# Design review: an antibody Fv against an acyl carrier protein

The target was an acyl carrier protein from Pseudonocardiaceae. Its site was largely helical, with acidic side chains beside a hydrophobic patch.

Target sequence: MNAVVVERAGEIKELVCRVLEIEPEKVSDTDLFTDDLGADSMKLIELLANLEIEFDVEIDEDEIERLVNLRGVYDVLSAALDA

Starting Fv: VH: EVQLVESGGGLVQPGGSLRLSCAASGFTFSTRRMNWVRQAPGKGLEWVGEIRTYARSYTTHYAESVKGRFTISRDDSKNSLYLQMNSLKTEDTAVYYCARFGFIELPGGGLVLLLEPWGQGTTVTVSS VL: DIVMTQTPLSLSVTPGQPASISCKSSQSLVAFYGRNKLNWVLQKPGQSPQRLIYEASNRDSGVPDRFSGSGSGTDFTLKISRVEAEDVGVYYCMQTLELPTFGQGTKLEIK

The predicted pose of the binder on its target:
């Protein structure tokens, strides 16, 4: 796991919850954004764009398949920062 | 609506060259990897190759049957995909389709990529 | 490259009877979250290919429930519980785990 992701995990969670309009208080790393937390799947496209802007990285659209929970977000962002 | 329109097919002799085009509309072309797929008369579908985006340095990959003879390129300013075919063989006779990966929502939520859409294709005939 | 092998390559079915098509991959198609990157496509006579099943078992919009997909890893099956005249065409499995590859196709005909 990239050190930036580890250090800023709370900020990443806040960003994700804001974009997906989900309540952060009960979100685990493995809760599914859509099925468990009720997020709109189409907002995942917006989430990808926000991650690129906030961390100044480019993320392949294929990675959207991994944006199913916070663990997936951390993994995708970590890979992009290591590239 | 998403549209992909192939053009540039025709009759060419073995050993010849031909350049196919694919005009894209209805989506952000520059952020999507693009593909060519072909179908020889009376035969099955064969993936020909792909080109990635600027974020992946426009990297290309090819099926073994065309490697070294075909070149995929794109012009993001024109929303266009190209297939340059050199050293053509009679086995290259086919209908050629361009395709992109689109998003589809899973029943349990989340998005996956699926190869779509398929236009009408353009026909290449390699014959003496 | 991942090789996709379909059996049978041709199938003649009496209307109303079931049909089954096997697809085997040269390596596992399991991706993140246990997802199988296997899809089924139908090409009806004179038409462009159309989607049937994605991610091994999910029917695309408008696909009748007599079509079902199953399997995991390297072994996948498409079943039609009762074949109808409109089901004629060539069925392909396709993997998208890596560079996309297709099976040889299975031609379904009505007896």
């Amino acid at each position: 796991m990239n050190a930036v992701v580890v250090e800023r995990a709370g900020e990443i969670k806040e960003l994700v919850c804001r974009v997906l309009e989900i309540e952060p208080e009960k979100v685990s790393d493995t809760d599914l954004f859509t099925d468990d937390l009720g997020a709109d799947s189409m907002k995942l496209i917006e989430l990808l764009a926000n991650l690129e802007i906030e961390f100044d990285v480019e993320i392949d659209e294929d990675e959207i398949e991994r944006l199913v929970n916070l663990r997936g977000v951390y993994d995708v962002l970590s890979a992009a920062l290591d590239a | 609506e998403v549209q992909l329109v192939e053009s540039g097919g025709g009759l060419v002799q073995p050993g010849g060259s031909l350049r196919l085009s694919c005009a894209a509309s209805g989506f952000t072309f520059s952020t999507r990897r693009m593909n060519w797929v072909r179908q020889a008369p009376g035969k099955g579908l064969e993936w020909v190759g792909e080109i990635r985006t600027y974020a992946r340095s426009y990297t290309t990959h090819y099926a073994e049957s065309v490697k070294g003879r075909f070149t995929i390129s794109r012009d993001d300013s024109k929303n266009s995909l190209y297939l340059q075919m050199n050293s053509l063989k009679t086995e290259d006779t086919a209908v050629y389709y361009c395709a992109r990966f689109g998003f589809i929502e899973l029943p349990g939520g989340g998005l996956v990529l699926l190869l779509e859409p398929w236009g009408q294709g353009t026909t290449v005939t390699v014959s003496s | 490259d991942i090789v996709m092998t379909q059996t049978p390559l041709s199938l003649s079915v009496t209307p109303g009877q079931p049909a089954s098509i096997s697809c085997k991959s040269s390596q596992s198609l399991v991706a993140f979250y246990g997802r199988n990157k296997l899809n089924w496509v139908l090409q009806k006579p004179g038409q462009s290919p159309q989607r049937l099943i994605y991610e091994a078992s999910n029917r695309d919009s408008g696909v009748p429930d007599r079509f079902s997909g199953s399997g995991s890893g390297t072994d996948f099956t498409l079943k039609i519980s009762r074949v109808e005249a409109e089901d004629v065409g060539v069925y392909y499995c396709m993997q998208t785990l890596e560079l996309p590859t297709f099976g040889q196709g299975t031609k379904l005909e009505i007896k």

H: and L: mark the binder's heavy and light chains, and target residues carry no prefix. Numbering runs sequentially along each chain, without an antibody scheme. All structures and binding outcomes here were computed rather than measured.

In the starting model, CDR-H3 lay across T34, S41, L44, I45 and I64. Heavy-chain arginines faced D60, E61 and D62, while CDR-L1 met E65, R66 and V68.

## Round 1: H:R52→Y

H:R52, in CDR-H2, formed salt bridges with D60 and D62. Changing it to tyrosine was predicted to weaken the interaction, and arginine stayed. The variant could not be placed reliably, but a rigid ring may fit poorly beside these aspartates.

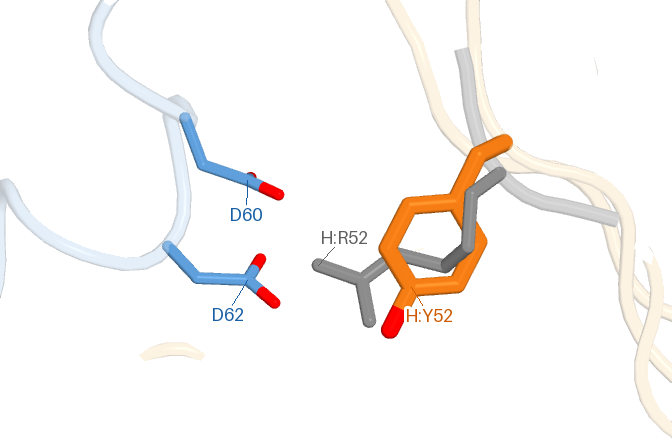
H:R52→Y near D60 and D62, with the old side chain gray, the new one orange and target residues blue. Each close-up shows one of several predicted models, with close polar atoms joined by dashes; the text follows the consensus of the predictions, so the two can differ.

## Round 2: L:F32→M/L:R35→L

In CDR-L1, L:F32 rested against R66 and L:R35 hydrogen-bonded to the E65 backbone. Against the running best, the pair likely lost on binding and was dropped. No dependable pose emerged. Losing the ring, the hydrogen-bond donor or both could have been responsible.

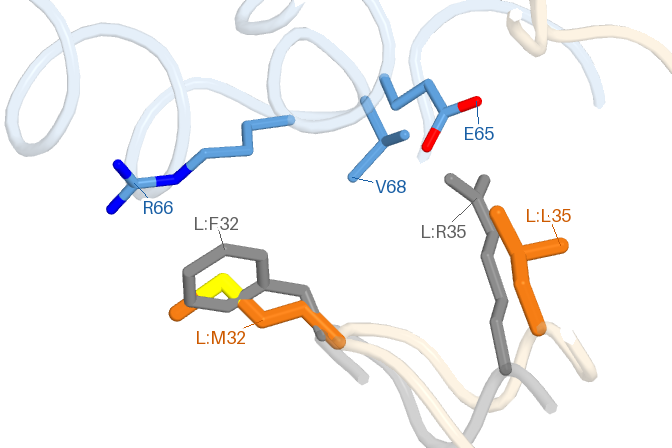
L:F32→M/L:R35→L with E65, R66 and V68.

## Round 3: H:R52→N

The arginine paired with D60 and D62 became a small, neutral asparagine. This was probably a neutral change, and it was not kept. H:N52 made no lasting contact, while H:R56 gained a hydrogen bond to the I59 backbone. The H:R52 salt bridges therefore seemed dispensable, pointing to tyrosine's shape as the earlier problem.

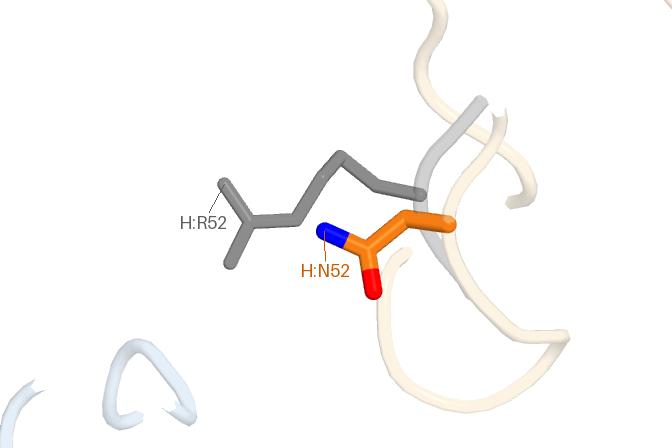
H:R52→N, with no target residue close enough to draw.

## Round 4: H:G110→D

H:G110, in CDR-H3, hydrogen-bonded through its backbone to T34 and S41. Aspartate, placed in the running best, shifted predicted binding very unfavorably and was discarded. The complex was left uncertain. The loop may need glycine's conformational freedom, or lack room for a charged side chain so near the target.

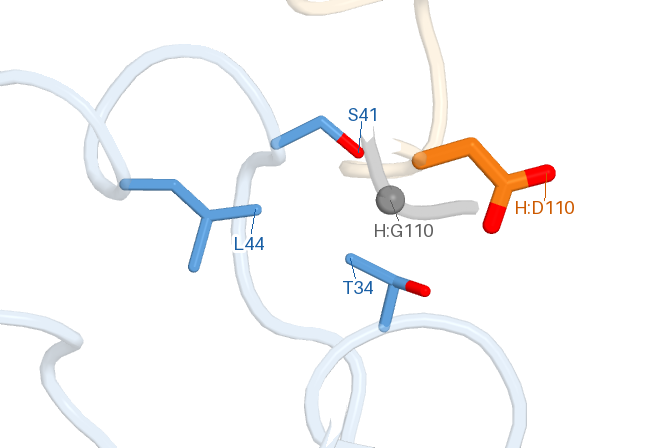
H:G110→D with T34, S41 and L44.

## Round 5: L:R35→V

This change removed the arginine that bonded to the E65 backbone. It greatly weakened the predicted interaction and was rejected. No trustworthy pose resulted. Valine's side chain cannot donate that bond, but neither could leucine's in the milder round 2, so valine's short, branched shape may have added to the cost.

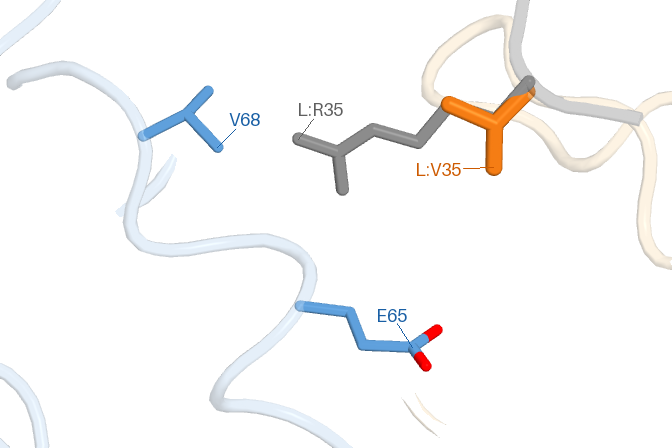
L:R35→V with E65 and V68.

## Round 6: H:L111→W/L:K37→E

H:L111 nestled among S41, L44, I45 and I64, and L:K37 formed a salt bridge with E65. The pair likely lost heavily to the running best and was set aside. Its placement was unresolved. Tryptophan could have overfilled the patch and glutamate could have repelled E65, but the effects were not separated.

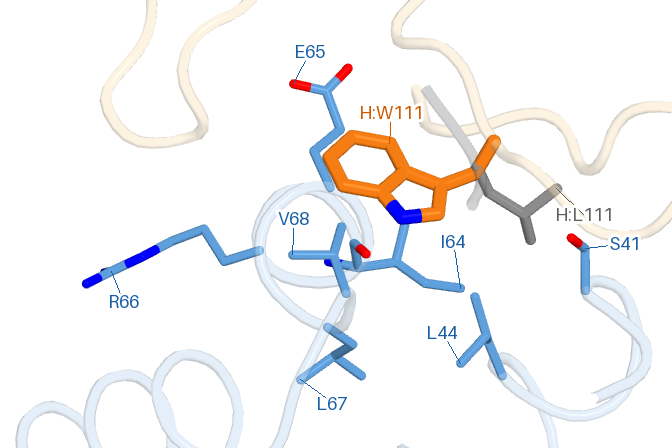
H:L111→W with target residues including S41, L44 and I64.

## Round 7: H:Y54→H/H:G109→Q

H:Y54 only grazed E58, and H:G109 lightly brushed T34 and S41. The result was probably a worse binder, so the starting design stood. With no reliable pose, such faint contacts explained little, although replacing glycine might have disturbed CDR-H3.

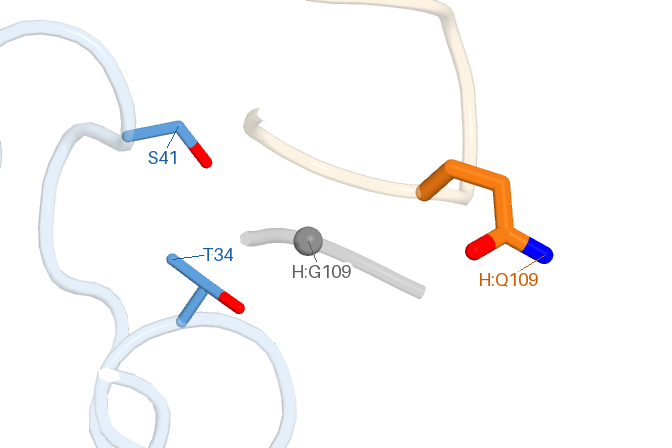
H:G109→Q with T34 and S41.

## Round 8: H:T53→E

H:T53, in CDR-H2, had no consistent contact with the target. Glutamate there shifted predicted binding favorably, and the variant became the running best.

H:E53 sat near the like-charged E61, which would ordinarily be a liability. Meanwhile, H:R56 left D60 for a salt bridge with E52 and a hydrogen bond to the I59 backbone, and H:F103 lost its packing against E61. The benefit may have come indirectly, through the repositioned arginine.

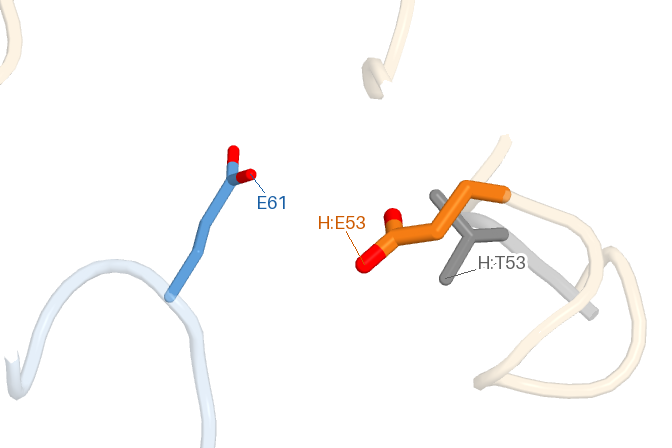
H:T53→E with E61.

## Round 9: H:L113→R

H:L113, in CDR-H3, lay against E61 and D62, and its backbone hydrogen-bonded to E65. Arginine was predicted to weaken the interaction severely and was not adopted. The model gave no clear arrangement. Despite the acidic neighbors, leucine's fit seemed to matter more here than a complementary charge.

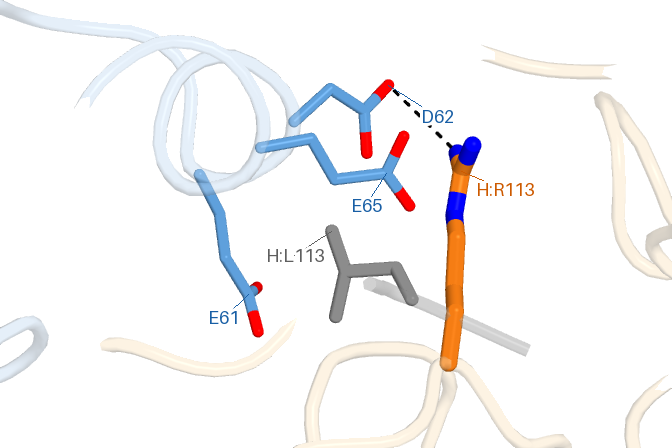
H:L113→R with E61, D62 and E65.

## Round 10: H:F103→Y

H:F103, in CDR-H3, leaned on I45 and I64. Against the running best, tyrosine likely won on binding, and it was carried forward.

The ring kept both hydrophobic partners. H:R33 gained packing against E61, and H:R56 traded its E52 salt bridge for packing against D60. The new hydroxyl showed no bond of its own, so the contacts did not clearly explain the gain, though it may suit the patch's polar edge.

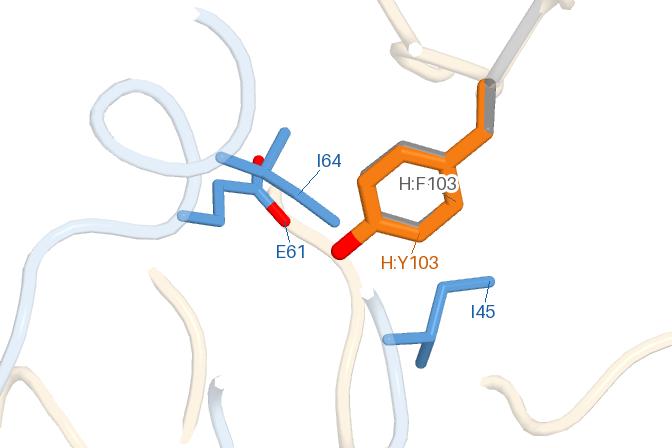
H:F103→Y with I45, E61 and I64.

## Round 11: H:E116→D

H:E116, in CDR-H3, had no regular partner on the target. Shortening it was probably neutral for binding, and glutamate stayed. Aspartate also made no stable contact, while H:R56 lost its packing against D60. Keeping the same charge outside the contact surface presumably disturbed little.

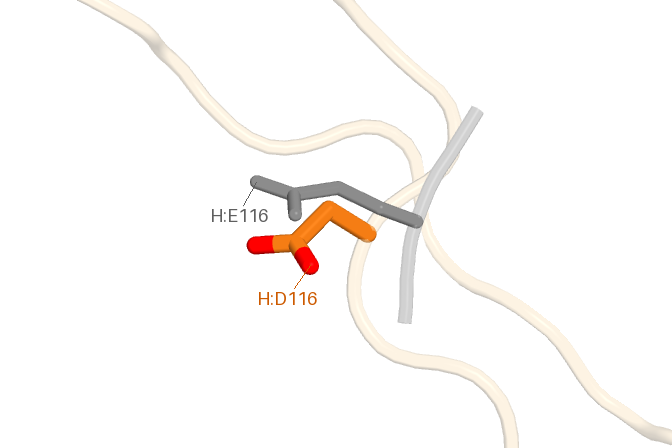
H:E116→D, with no target residue in drawing range.

## Round 12: L:F32→S

The ring of L:F32 lay against R66. Serine, placed in the running best, shifted predicted binding sharply for the worse and was dropped.

L:S32 no longer held the target. Its neighbor L:Y33 gave up V68 and its bond to the R66 backbone, engaging E65 instead. H:R33 also lost its packing against E61, although H:R56 regained a D60 salt bridge. A large side chain at L:32 probably both covers R66 and positions L:Y33.

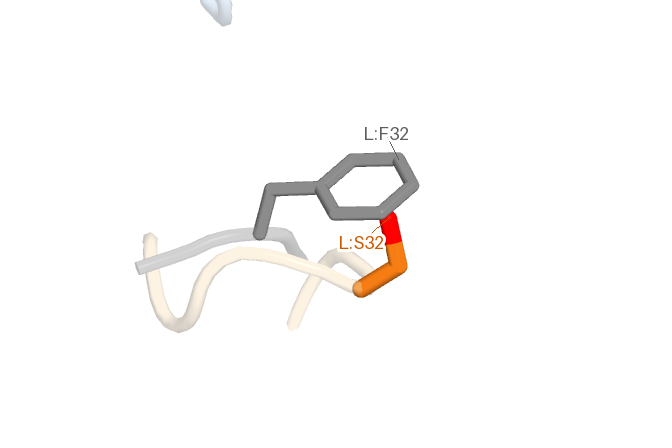
L:F32→S, with no target residue near enough to show.

## Round 13: H:R56→Y/H:V112→I

H:R56 bonded to the I59 backbone and touched D60, while H:V112 rested on E65. Together the changes weakened the predicted interaction, and neither was kept.

H:Y56 still touched D60 but bonded to that residue's backbone instead. H:I112 stayed on E65, and H:R33 lost its packing against E61. Removing a positive charge from this acidic region was a plausible cause, but isoleucine's extra bulk could not be excluded.

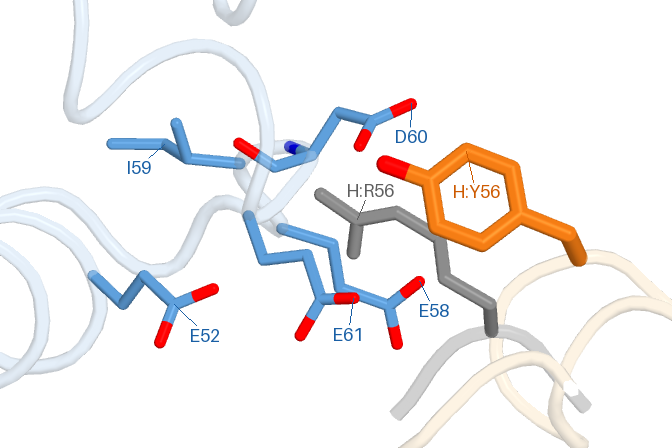
H:R56→Y with target residues including E52, I59 and D60.

## Round 14: H:F101→K/L:F32→Y

H:F101, in CDR-H3, only skimmed E61, and L:F32 covered R66. The pair likely beat the running best on binding, and both changes were carried forward.

L:Y32 kept the packing and added a hydrogen bond to R66, whereas H:K101 found no fixed partner. H:Y103 now touched and hydrogen-bonded to E61 as H:R33 lost its packing there, and H:R56 returned from D60 to E52. The added hydroxyl, extra positive charge near an acidic target, or both may have helped.

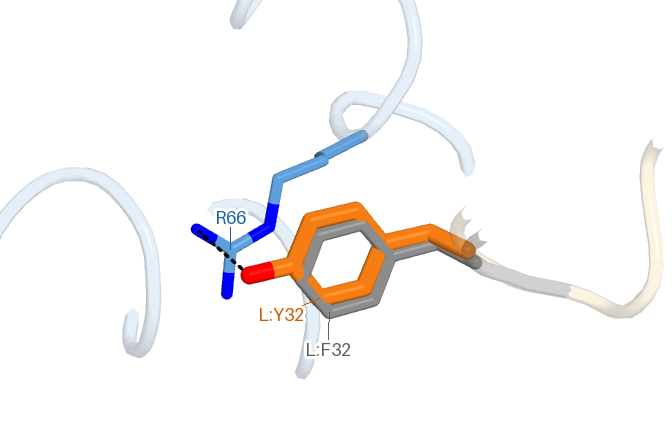
L:F32→Y with R66.

## Round 15: L:T96→D/L:L97→Y

Neither of these CDR-L3 residues consistently reached the target. The variant was probably an equivalent binder and was not adopted. The new side chains also stayed out of contact, which may explain the tie. Elsewhere, H:R56 moved from E52 to D60, and H:R33 replaced H:Y103 in packing against E61.

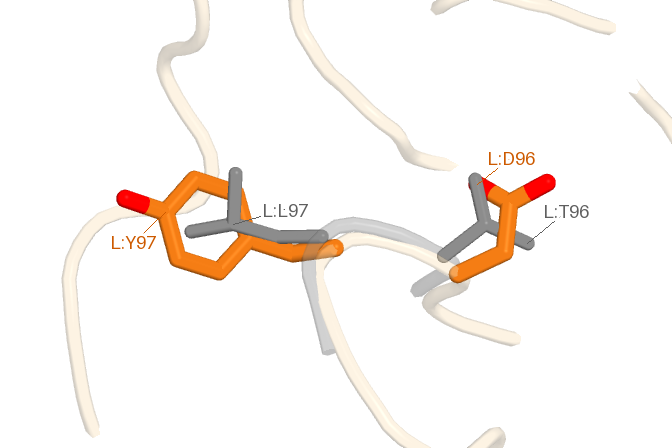
L:T96→D/L:L97→Y, with no target residue close enough to include.

## Round 16: H:L113→I/L:K37→Y

H:L113 touched E61 and D62 and bonded through its backbone to E65, the salt-bridge partner of L:K37. In the running best, these changes shifted predicted binding very unfavorably, and they were rejected. No convincing pose remained. Tyrosine removed a charge and isoleucine moved a branch next to the backbone, so either could have disrupted the hold on E65.

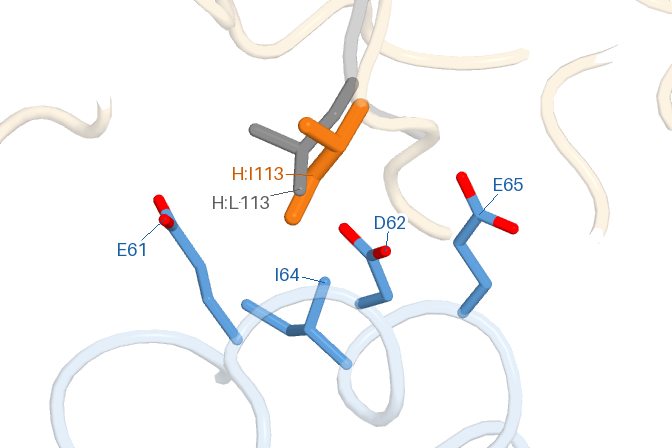
H:L113→I with E61, D62, I64 and E65.

## The resulting design

The overall best came from round 14 and carried H:T53→E/H:F101→K/H:F103→Y/L:F32→Y. It was predicted to bind far better than the start, with a confidently modelled interface.

Final Fv: VH: EVQLVESGGGLVQPGGSLRLSCAASGFTFSTRRMNWVRQAPGKGLEWVGEIREYARSYTTHYAESVKGRFTISRDDSKNSLYLQMNSLKTEDTAVYYCARKGYIELPGGGLVLLLEPWGQGTTVTVSS VL: DIVMTQTPLSLSVTPGQPASISCKSSQSLVAYYGRNKLNWVLQKPGQSPQRLIYEASNRDSGVPDRFSGSGSGTDFTLKISRVEAEDVGVYYCMQTLELPTFGQGTKLEIK

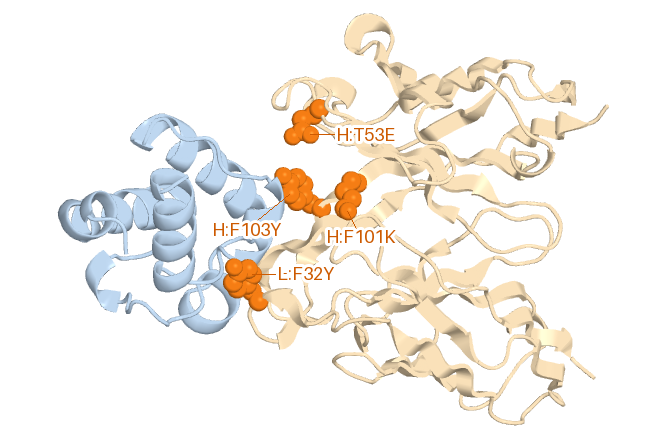
The whole final complex, with the target pale blue, the binder pale orange and side chains that differ from the start as orange spheres.

## What this target wants from a binder

The predictions favored a close-fitting CDR-H3 over the hydrophobic patch. Tyrosine at H:103 covered I45 and I64 while reaching E61, and leucine at H:111 sat among S41, M42, L44, I45 and I64. Glycine at H:110 brought the backbone to S41, and leucine at H:113 fitted against E61 and D62.

Around that core, the favored design met acids with positive side chains: H:R32 and H:R33 at the E61–D62 stretch, H:R56 at E52 and L:K37 at E65. H:R52 appeared replaceable by asparagine. In CDR-L1, the predictions favored arginine at L:35 for the E65 backbone and aromatic rings at L:32 and L:33 against R66.

They disfavored aspartate at H:110, arginine at H:113, tyrosine at H:52, serine at L:32 and valine at L:35. Changes at H:56, H:111 and L:37 also fared poorly, though only tested in pairs. Charge alone was an unreliable guide, since glutamate at H:53 improved predicted binding near E61 while arginine at H:113 greatly reduced it.